# Side-chain recognition between a minibinder and a tetratricopeptide repeat protein

The target was a tetratricopeptide repeat protein from Desulfovibrio.

Target sequence: MASDGDDGRPAVAPGPSASRLPPELAARLEALEAAVRTTPDSAGDWAELGNLLFDAGRVRESIHAYERSLALAPGNADVLTDLGIMYREDKAPQKAVECFRKALAADPRHENALFNVGVVLYTDLGRRDEAVAAWRRLLGVNPHARAPDGRAVAEMVRRLEEPLRRQ

Starting binder, 87 residues: MSRALREIRRYLEEFAKSLDHETLSPSEREFKRDFERYLDRFERDPEGFDLDEFSRSLNKYKLNERLWYRFNRLVSRIRRLFERLRR

The predicted pose of the binder on its target:
């Protein structure tokens, strides 16, 4: 298991979202919420709102903000990747893969999309060979790619490709 | 300073500031210190900033998952802005 899957598992029941964020981020979240109410046609503002909601752990609100951003700018690979991560946290791994595929159609060298589609394929869907293929593509783009725990993606792929040594 | 470089500086500064109020593990505190050293290097020589070295050096730290996503989102965003400078 490459990640410990901490989505949806707070140590304590969370309080209001503004009280959980650093003050600067909470103020920025409030400003962006006001901005999208007043001027809802900025794909960039919706994406930033999605980012702050992501950071605050407000998963479904983040999804809605990213979807509004993509309605205005459909081919944004960064937003598609972050939406895919949020769908995974929302227990929708097939939707996550669809988002990562769209991100990779728009930017075939997108490192975060390649890493994360591999994680979902391997960990959530049991599709090992497809995960290894995604991570091999990542290594073609960035041979030094690393997982959140600091482990090299090259080592992850190598371990998955060593079945004969177990004999 | 170009508009892209001003945006890069803003994103780097906002990310550094966001760490001031977080409870950080020992590895994450080292990450923060190195991040701030790279921010200082950017401020002294923005056009000479080595994004690949920055990303590689800082991705060696063990980070909680949300911080790791935030950092790599930052790197992606900065890369797009540097690509604009080259056009």
């Amino acid at each position: 298991m490459a990640s410990d899957g901490d989505d949806g598992r707070p140590a304590v029941a969370p309080g209001p979202s503004a009280s959980r964020l650093p003050p600067e981020l909470a103020a920025r979240l409030e400003a962006l919420e006001a901005a999208v109410r007043t001027t809802p046609d900025s794909a960039g503002d919706w994406a930033e709102l999605g980012n702050l909601l992501f950071d605050a752990g407000r998963v479904r609100e983040s999804i809605h903000a990213y979807e509004r951003s993509l309605a205005l700018a459909p081919g944004n690979a960064d937003v598609l990747t972050d939406l895919g991560i949020m769908y995974r946290e929302d227990k929708a791994p097939q939707k996550a893969v669809e988002c990562f595929r769209k991100a990779l159609a728009a930017d075939p060298r997108h490192e975060n999309a390649l890493f994360n589609v591999g994680v979902v394929l391997y960990t959530d869907l049991g599709r090992r060979d497809e995960a290894v293929a995604a991570w091999r593509r990542l290594l073609g783009v960035n041979p030094h790619a690393r997982a959140p725990d600091g482990r090299a993606v090259a080592e992850m792929v190598r371990r998955l490709e060593e079945p004969l040594r177990r004999q | 300073m170009s508009r892209a470089l001003r945006e890069i500086r803003r994103y780097l500064e906002e990310f550094a500031k966001s760490l001031d109020h977080e409870t950080l593990s020992p590895s994450e505190r080292e990450f923060k210190r190195d991040f701030e050293r790279y921010l200082d290097r950017f401020e002294r020589d923005p056009e000479g900033f080595d994004l690949d070295e920055f990303s590689r050096s800082l991705n060696k730290y063990k980070l909680n998952e949300r911080l790791w996503y935030r950092f790599n989102r930052l790197v992606s965003r900065i890369r797009r802005l540097f690509e604009r400078l080259r056009r």

All structures and binding effects described here were predicted by computation, and none was measured.

## 1. Y69Q

Tyr69, in the binder's fourth helix, lay against the target's Phe54 and Ile85 and hydrogen-bonded to Asn116. Under Y69Q, predicted affinity rose sharply, and the variant became the best design so far.

Gln69 kept the same partners. Elsewhere, binder Lys17 formed a salt bridge with target Glu24, and binder Glu65 left Pro148 to pair with Arg88. A slimmer polar side chain may have let the helix settle better, although the contacts at position 69 did not explain the gain.

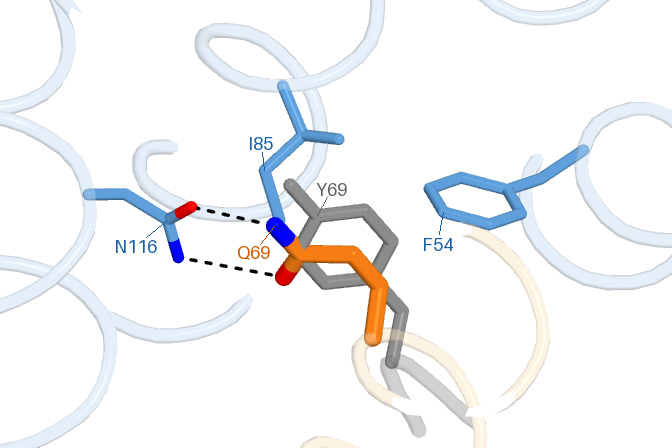
Y69Q beside target Phe54, Ile85 and Asn116, with the old side chain gray, the new one orange and target residues blue. These views use one predicted model apiece and draw its polar contacts as dashes; the description keeps to bonds found in a majority of the models.

## 2. R70K, R73N and R80H

These fourth-helix arginines all formed salt bridges: Arg70 and Arg73 with target Asp55, and Arg80 with Asp78 and Asp107. The sequence containing the three substitutions was predicted to bind far more loosely and was set aside.

It could not be placed reliably on the target. Removing positive charge opposite an acidic surface was a plausible cause, but no single substitution could be blamed.

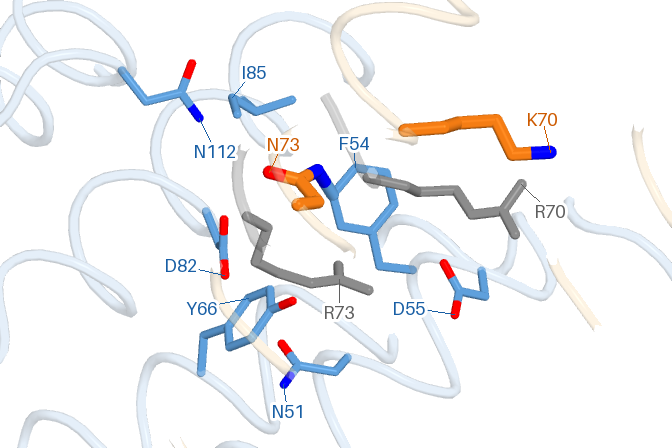
R73N and R70K with nearby target residues, including Asn51, Phe54, Asp55 and Asp82.

## 3. S18Y, K60E and R66H

Binder Ser18, in the first helix, had no lasting target contact. Lys60, in the third, rested against target Arg146, and Arg66, in the fourth, hydrogen-bonded to the backbone of Phe54. Introduced together, the substitutions improved predicted binding and were carried forward.

His66 lay against Phe54 and Asp55 and hydrogen-bonded to the Asp55 backbone, while Tyr18 grazed Pro22 and Asp55. Glu60 stayed beside Arg146, replacing a like charge with a complementary one. Any of these could have contributed.

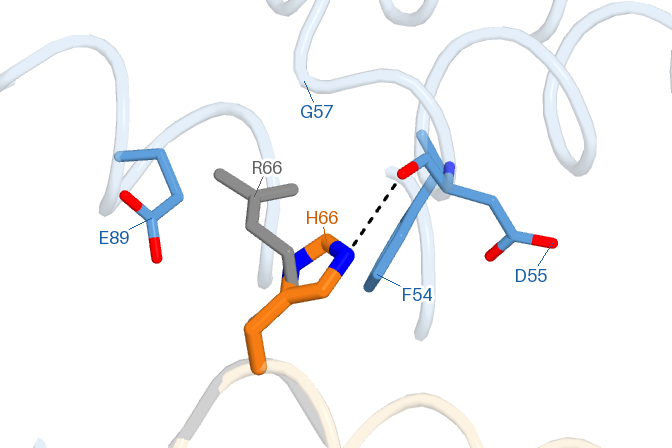
R66H beside target Phe54, Asp55, Gly57 and Glu89.

## 4. R80W

Binder Arg80 leaned on target Asp78 and formed salt bridges with it and Asp107. The computed effect of R80W was unfavorable, so arginine stayed.

Trp80 found no steady partner, and binder Arg73 lost a hydrogen bond to the backbone of target Asn51. The acidic pair apparently needed charge more than bulk.

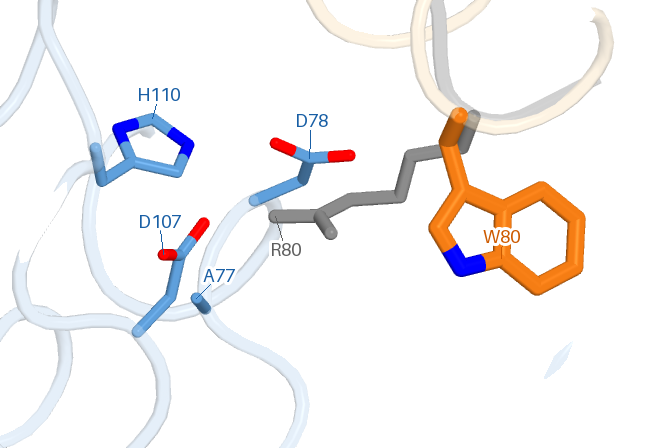
R80W beside target Ala77, Asp78, Asp107 and His110.

## 5. F31M, W68F and R70V

Binder Phe31, in the second helix, made no regular target contact. In the fourth helix, Trp68 sat against target Phe115, Ala147 and Pro148, and Arg70 paired with Asp55. Following these substitutions, the binder was predicted to bind more strongly, and this became the best design so far.

Phe68 kept the tryptophan's partners and added Arg146, suggesting that the smaller ring fitted more closely. Val70 gave up the salt bridge but nestled against Phe54 and Asp55, while Met31 remained off the interface. Their separate contributions were unresolved.

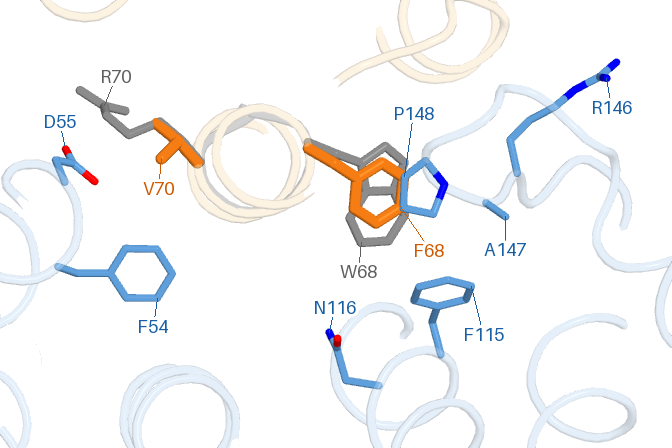
W68F and R70V with target residues including Phe54, Asp55, Phe115 and Arg146 to Pro148.

## 6. E22Q, F68Q and R79E

Binder Glu22, in a loop, had no steady partner, and Arg79, in the fourth helix, only brushed target Glu111. Phe68 occupied the site formed by Phe115, Arg146, Ala147 and Pro148. As a result of these substitutions, much predicted affinity was lost, and the variant was dropped.

The binder shifted, and Gln68 retained only Pro148. Gln22 hydrogen-bonded to the backbone of target Arg20, but Glu79 brought a like charge near Glu111. Both the missing ring and this repulsion may have mattered.

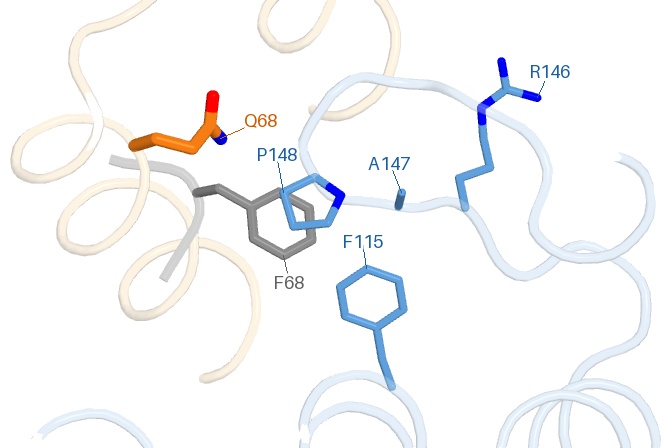
F68Q beside target Phe115, Arg146, Ala147 and Pro148.

## 7. Y11N, F68L and N72Y

Binder Tyr11, in the first helix, hydrogen-bonded to target Glu48. Phe68 lay between Phe115 and the Arg146 to Pro148 loop, and Asn72, a turn away, made a backbone hydrogen bond with Asn112. Under these substitutions, modelled affinity fell steeply, and none was kept.

Asn11 lost Glu48, and Leu68 reached only Pro148. Tyr72 lay against Asn112 and Phe115 without the hydrogen bond. The added packing seemingly could not offset these losses.

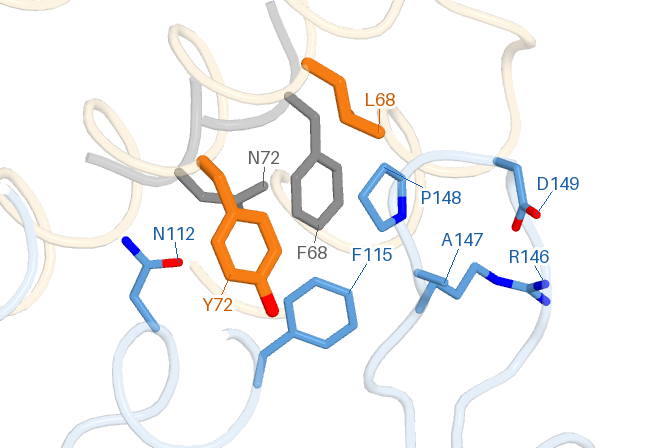
F68L and N72Y beside target Asn112, Phe115 and Arg146 to Asp149.

## 8. Q69I, R73S and S76K

Along the binder's fourth helix, Gln69 and Ser76 hydrogen-bonded to target Asn116 and Asp78, respectively. Arg73 lay against Asn51 and Asp82, bonded to the Asn51 backbone and paired with Asp55. The sequence containing these substitutions was expected to bind much more loosely and was discarded.

No dependable binding arrangement emerged. Isoleucine cannot hydrogen-bond through its side chain, and serine lacks arginine's reach and charge, so several polar anchors probably failed together.

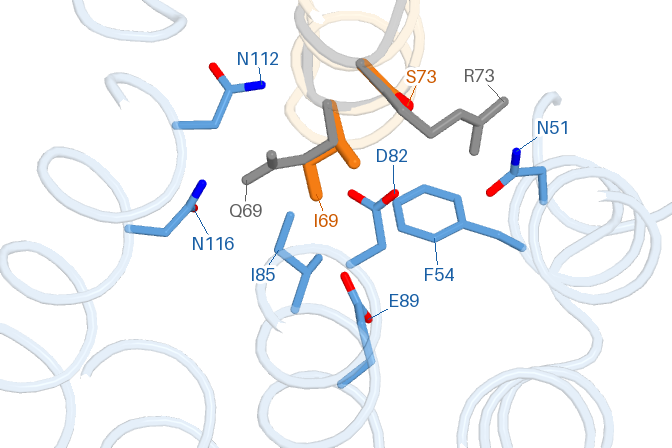
R73S and Q69I laid onto the earlier design's pose, near target Asn51, Phe54, Asp82, Ile85 and Asn116.

## 9. F68I

The binder's Phe68 ring spanned target Phe115, Arg146, Ala147 and Pro148. Introduced alone, F68I was a major setback for predicted binding, and phenylalanine was retained.

Ile68 touched only Pro148. The binder shifted, its Arg56 and Glu60 parted from target His144 and Arg146, and its Leu63 lost a backbone hydrogen bond with Pro148. Hydrophobicity alone was evidently insufficient: a flat ring seemed to hold this region in register.

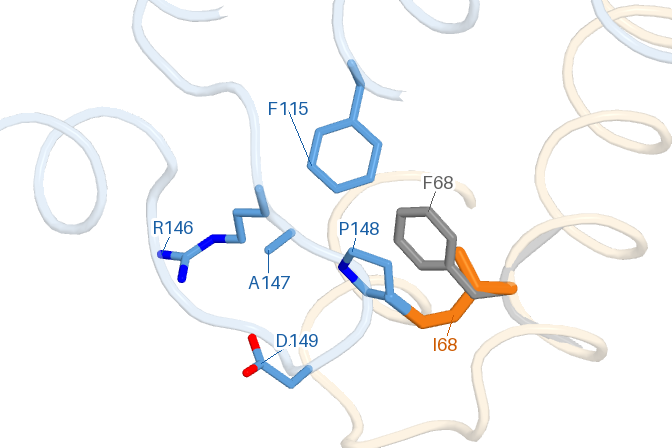
F68I beside target Phe115 and Arg146 to Asp149.

## 10. E65K, F68M and R80Q

Binder Glu65, early in the fourth helix, rested on target Pro148. Phe68 filled the neighboring site at Phe115, and Arg80 paired with Asp78 and Asp107. The computed effect of replacing all three was strongly unfavorable, leaving the best design so far unchanged.

The variant's position on the target was uncertain. It lacked both the ring at 68 and the charge at 80, and earlier single substitutions suggested that either loss could hurt.

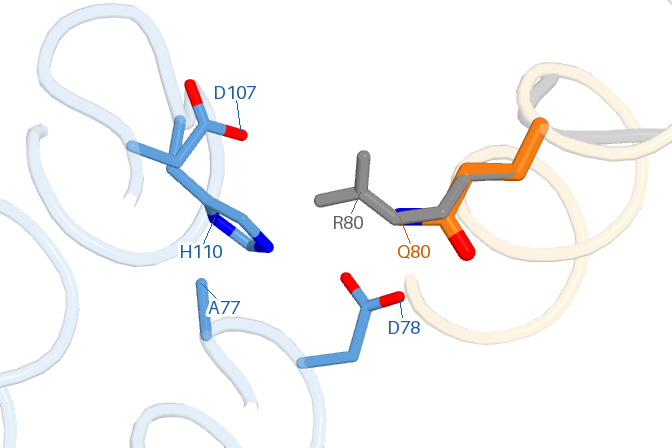
R80Q laid onto the earlier design's pose, beside target Ala77, Asp78, Asp107 and His110.

## 11. Y18F, F68R and R73Y

Binder Tyr18 lay against target Asp55, Arg73 formed a salt bridge with that same aspartate, and Phe68 contacted Phe115 and the Arg146 loop. Following these substitutions, the binder was predicted to bind far more weakly, and the variant was abandoned.

No trustworthy pose was found. Arginine at 68 would have put positive charge near Arg146, while tyrosine at 73 would have removed it from an acidic patch; either could have been responsible.

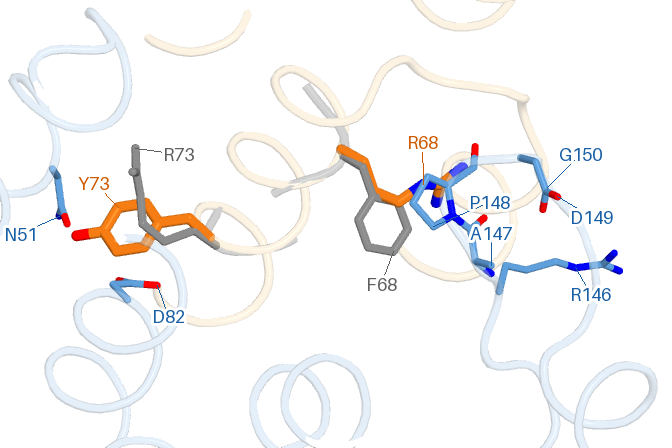
R73Y and F68R laid onto the earlier design's pose, near target Asn51, Asp82 and Arg146 to Gly150.

## 12. Y18H, H66A and F68Y

Binder Tyr18 and His66 both touched target Asp55, with His66 also bonding to its backbone and contacting Phe54. Phe68 sat between Phe115 and the Arg146 loop. As a result of these substitutions, predicted affinity was lost, and they were not adopted.

Tyr68 preserved the ring's contacts and added a hydrogen bond to the Arg146 backbone, while His18 bonded to Asp55. However, Ala66 lost touch with the target, as did binder Val70. Weakened packing around Phe54 and Asp55 was the likeliest explanation, though it was not isolated.

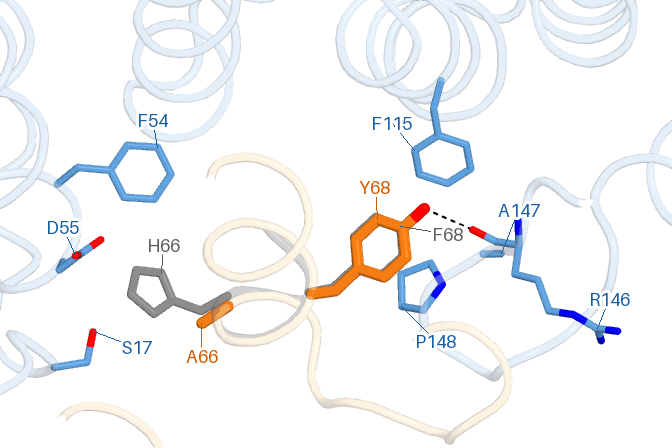
F68Y and H66A with target residues including Phe54, Asp55, Phe115 and Arg146 to Pro148.

## 13. E65W, Q69L and R73T

Binder Glu65 touched target Pro148, Gln69 hydrogen-bonded to Asn116, and Arg73 engaged Asn51, Asp55 and Asp82. Under these substitutions, computed affinity dropped greatly, and the best design so far stood.

Trp65 gained contact with Phe115 and a hydrogen bond to Glu89. Leu69 still met Phe54 and Ile85 but could not bond to Asn116, and Thr73 touched Phe54 and Asp82 without a salt bridge. The lost polar interactions probably outweighed the new contacts.

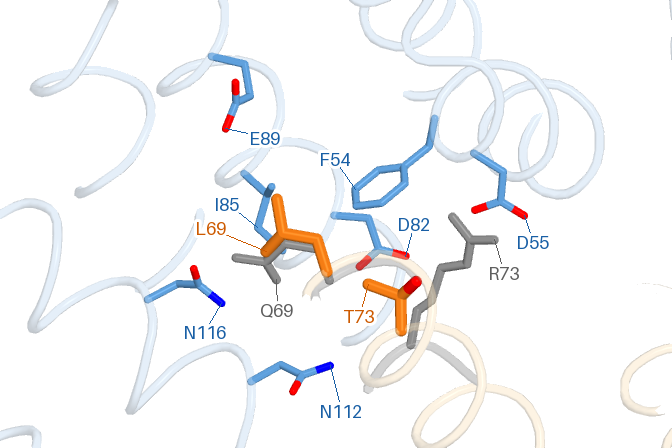
R73T and Q69L with target residues including Phe54, Asp55, Asp82, Ile85 and Asn116.

## 14. E14L, Y61L and F68W

Binder Glu14, in the first helix, touched target Leu25 and paired with Arg28. The loop residue Tyr61 skimmed Pro148 and Gly150, and Phe68 met Phe115 and Arg146 to Pro148. The sequence containing these substitutions was predicted to bind far more loosely and was not pursued.

Leu14 kept Leu25 but lost the salt bridge, and Leu61 only grazed Pro148. Trp68 reached just Phe115 and Pro148, and binder Asn72 lost its bond with target Asn112. Tryptophan had been accommodated in earlier designs, so its bulk was probably only part of the explanation.

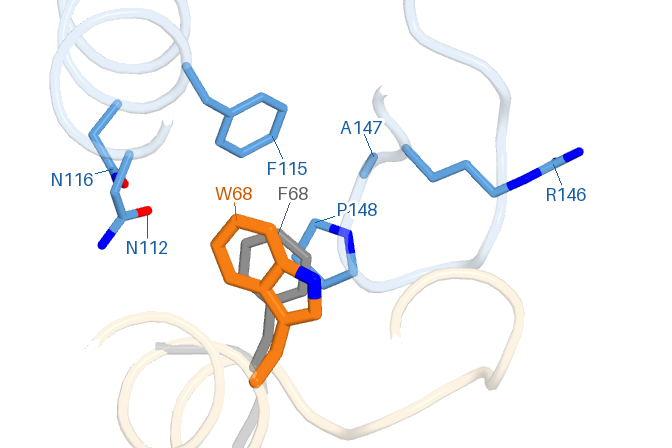
F68W beside target Asn112, Phe115, Asn116 and Arg146 to Pro148.

## 15. E14D

Binder Glu14 lay against target Leu25 and formed a salt bridge with Arg28. Introduced into this binder, E14D was about neutral for predicted binding, and glutamate was kept.

Asp14 preserved both interactions, suggesting that this position tolerated a shorter side chain while the charge remained.

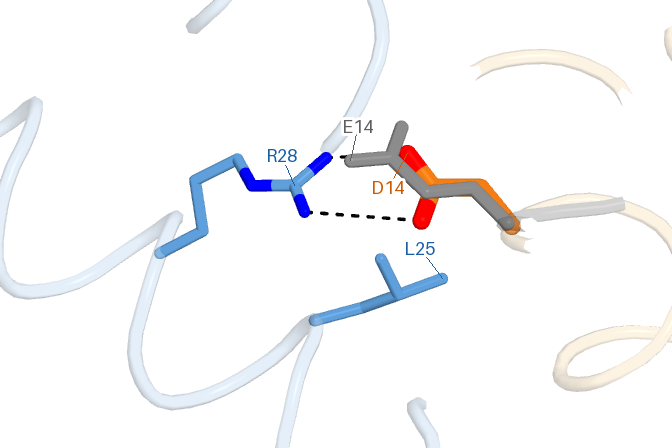
E14D beside target Leu25 and Arg28.

## What the target wanted from a binder

The best design overall was variant 5, which carried S18Y, F31M, K60E, R66H, W68F, Y69Q and R70V and was predicted to bind far better than the starting binder.

Final sequence: MSRALREIRRYLEEFAKYLDHETLSPSEREMKRDFERYLDRFERDPEGFDLDEFSRSLNEYKLNEHLFQVFNRLVSRIRRLFERLRR

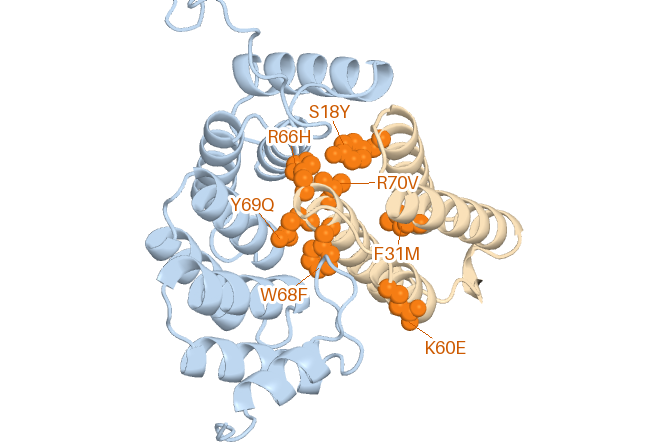
The final complex, with the target pale blue, the binder pale orange and side chains differing from the start as orange spheres.

The binder's fourth helix carried most of the interface. The predictions favored an aromatic ring at 68, preferably phenylalanine, against target Phe115 and Arg146 to Pro148; glutamine at 69, reaching Asn116; and arginine at 80, facing Asp78 and Asp107. Single substitutions supported each of these positions.

On evidence from combined substitutions, the predictions also favored arginine at 73 for the target's Asn51, Asp55 and Asp82, and histidine at 66 with valine at 70 against Phe54 and Asp55. At the edges, acidic binder residues at 14 and 60 complemented target Arg28 and Arg146.

The changes to avoid, by these predictions, were nonaromatic side chains at 68, loss of positive charge at 73 or 80, and, less certainly, aliphatic residues at 69 or alanine at 66.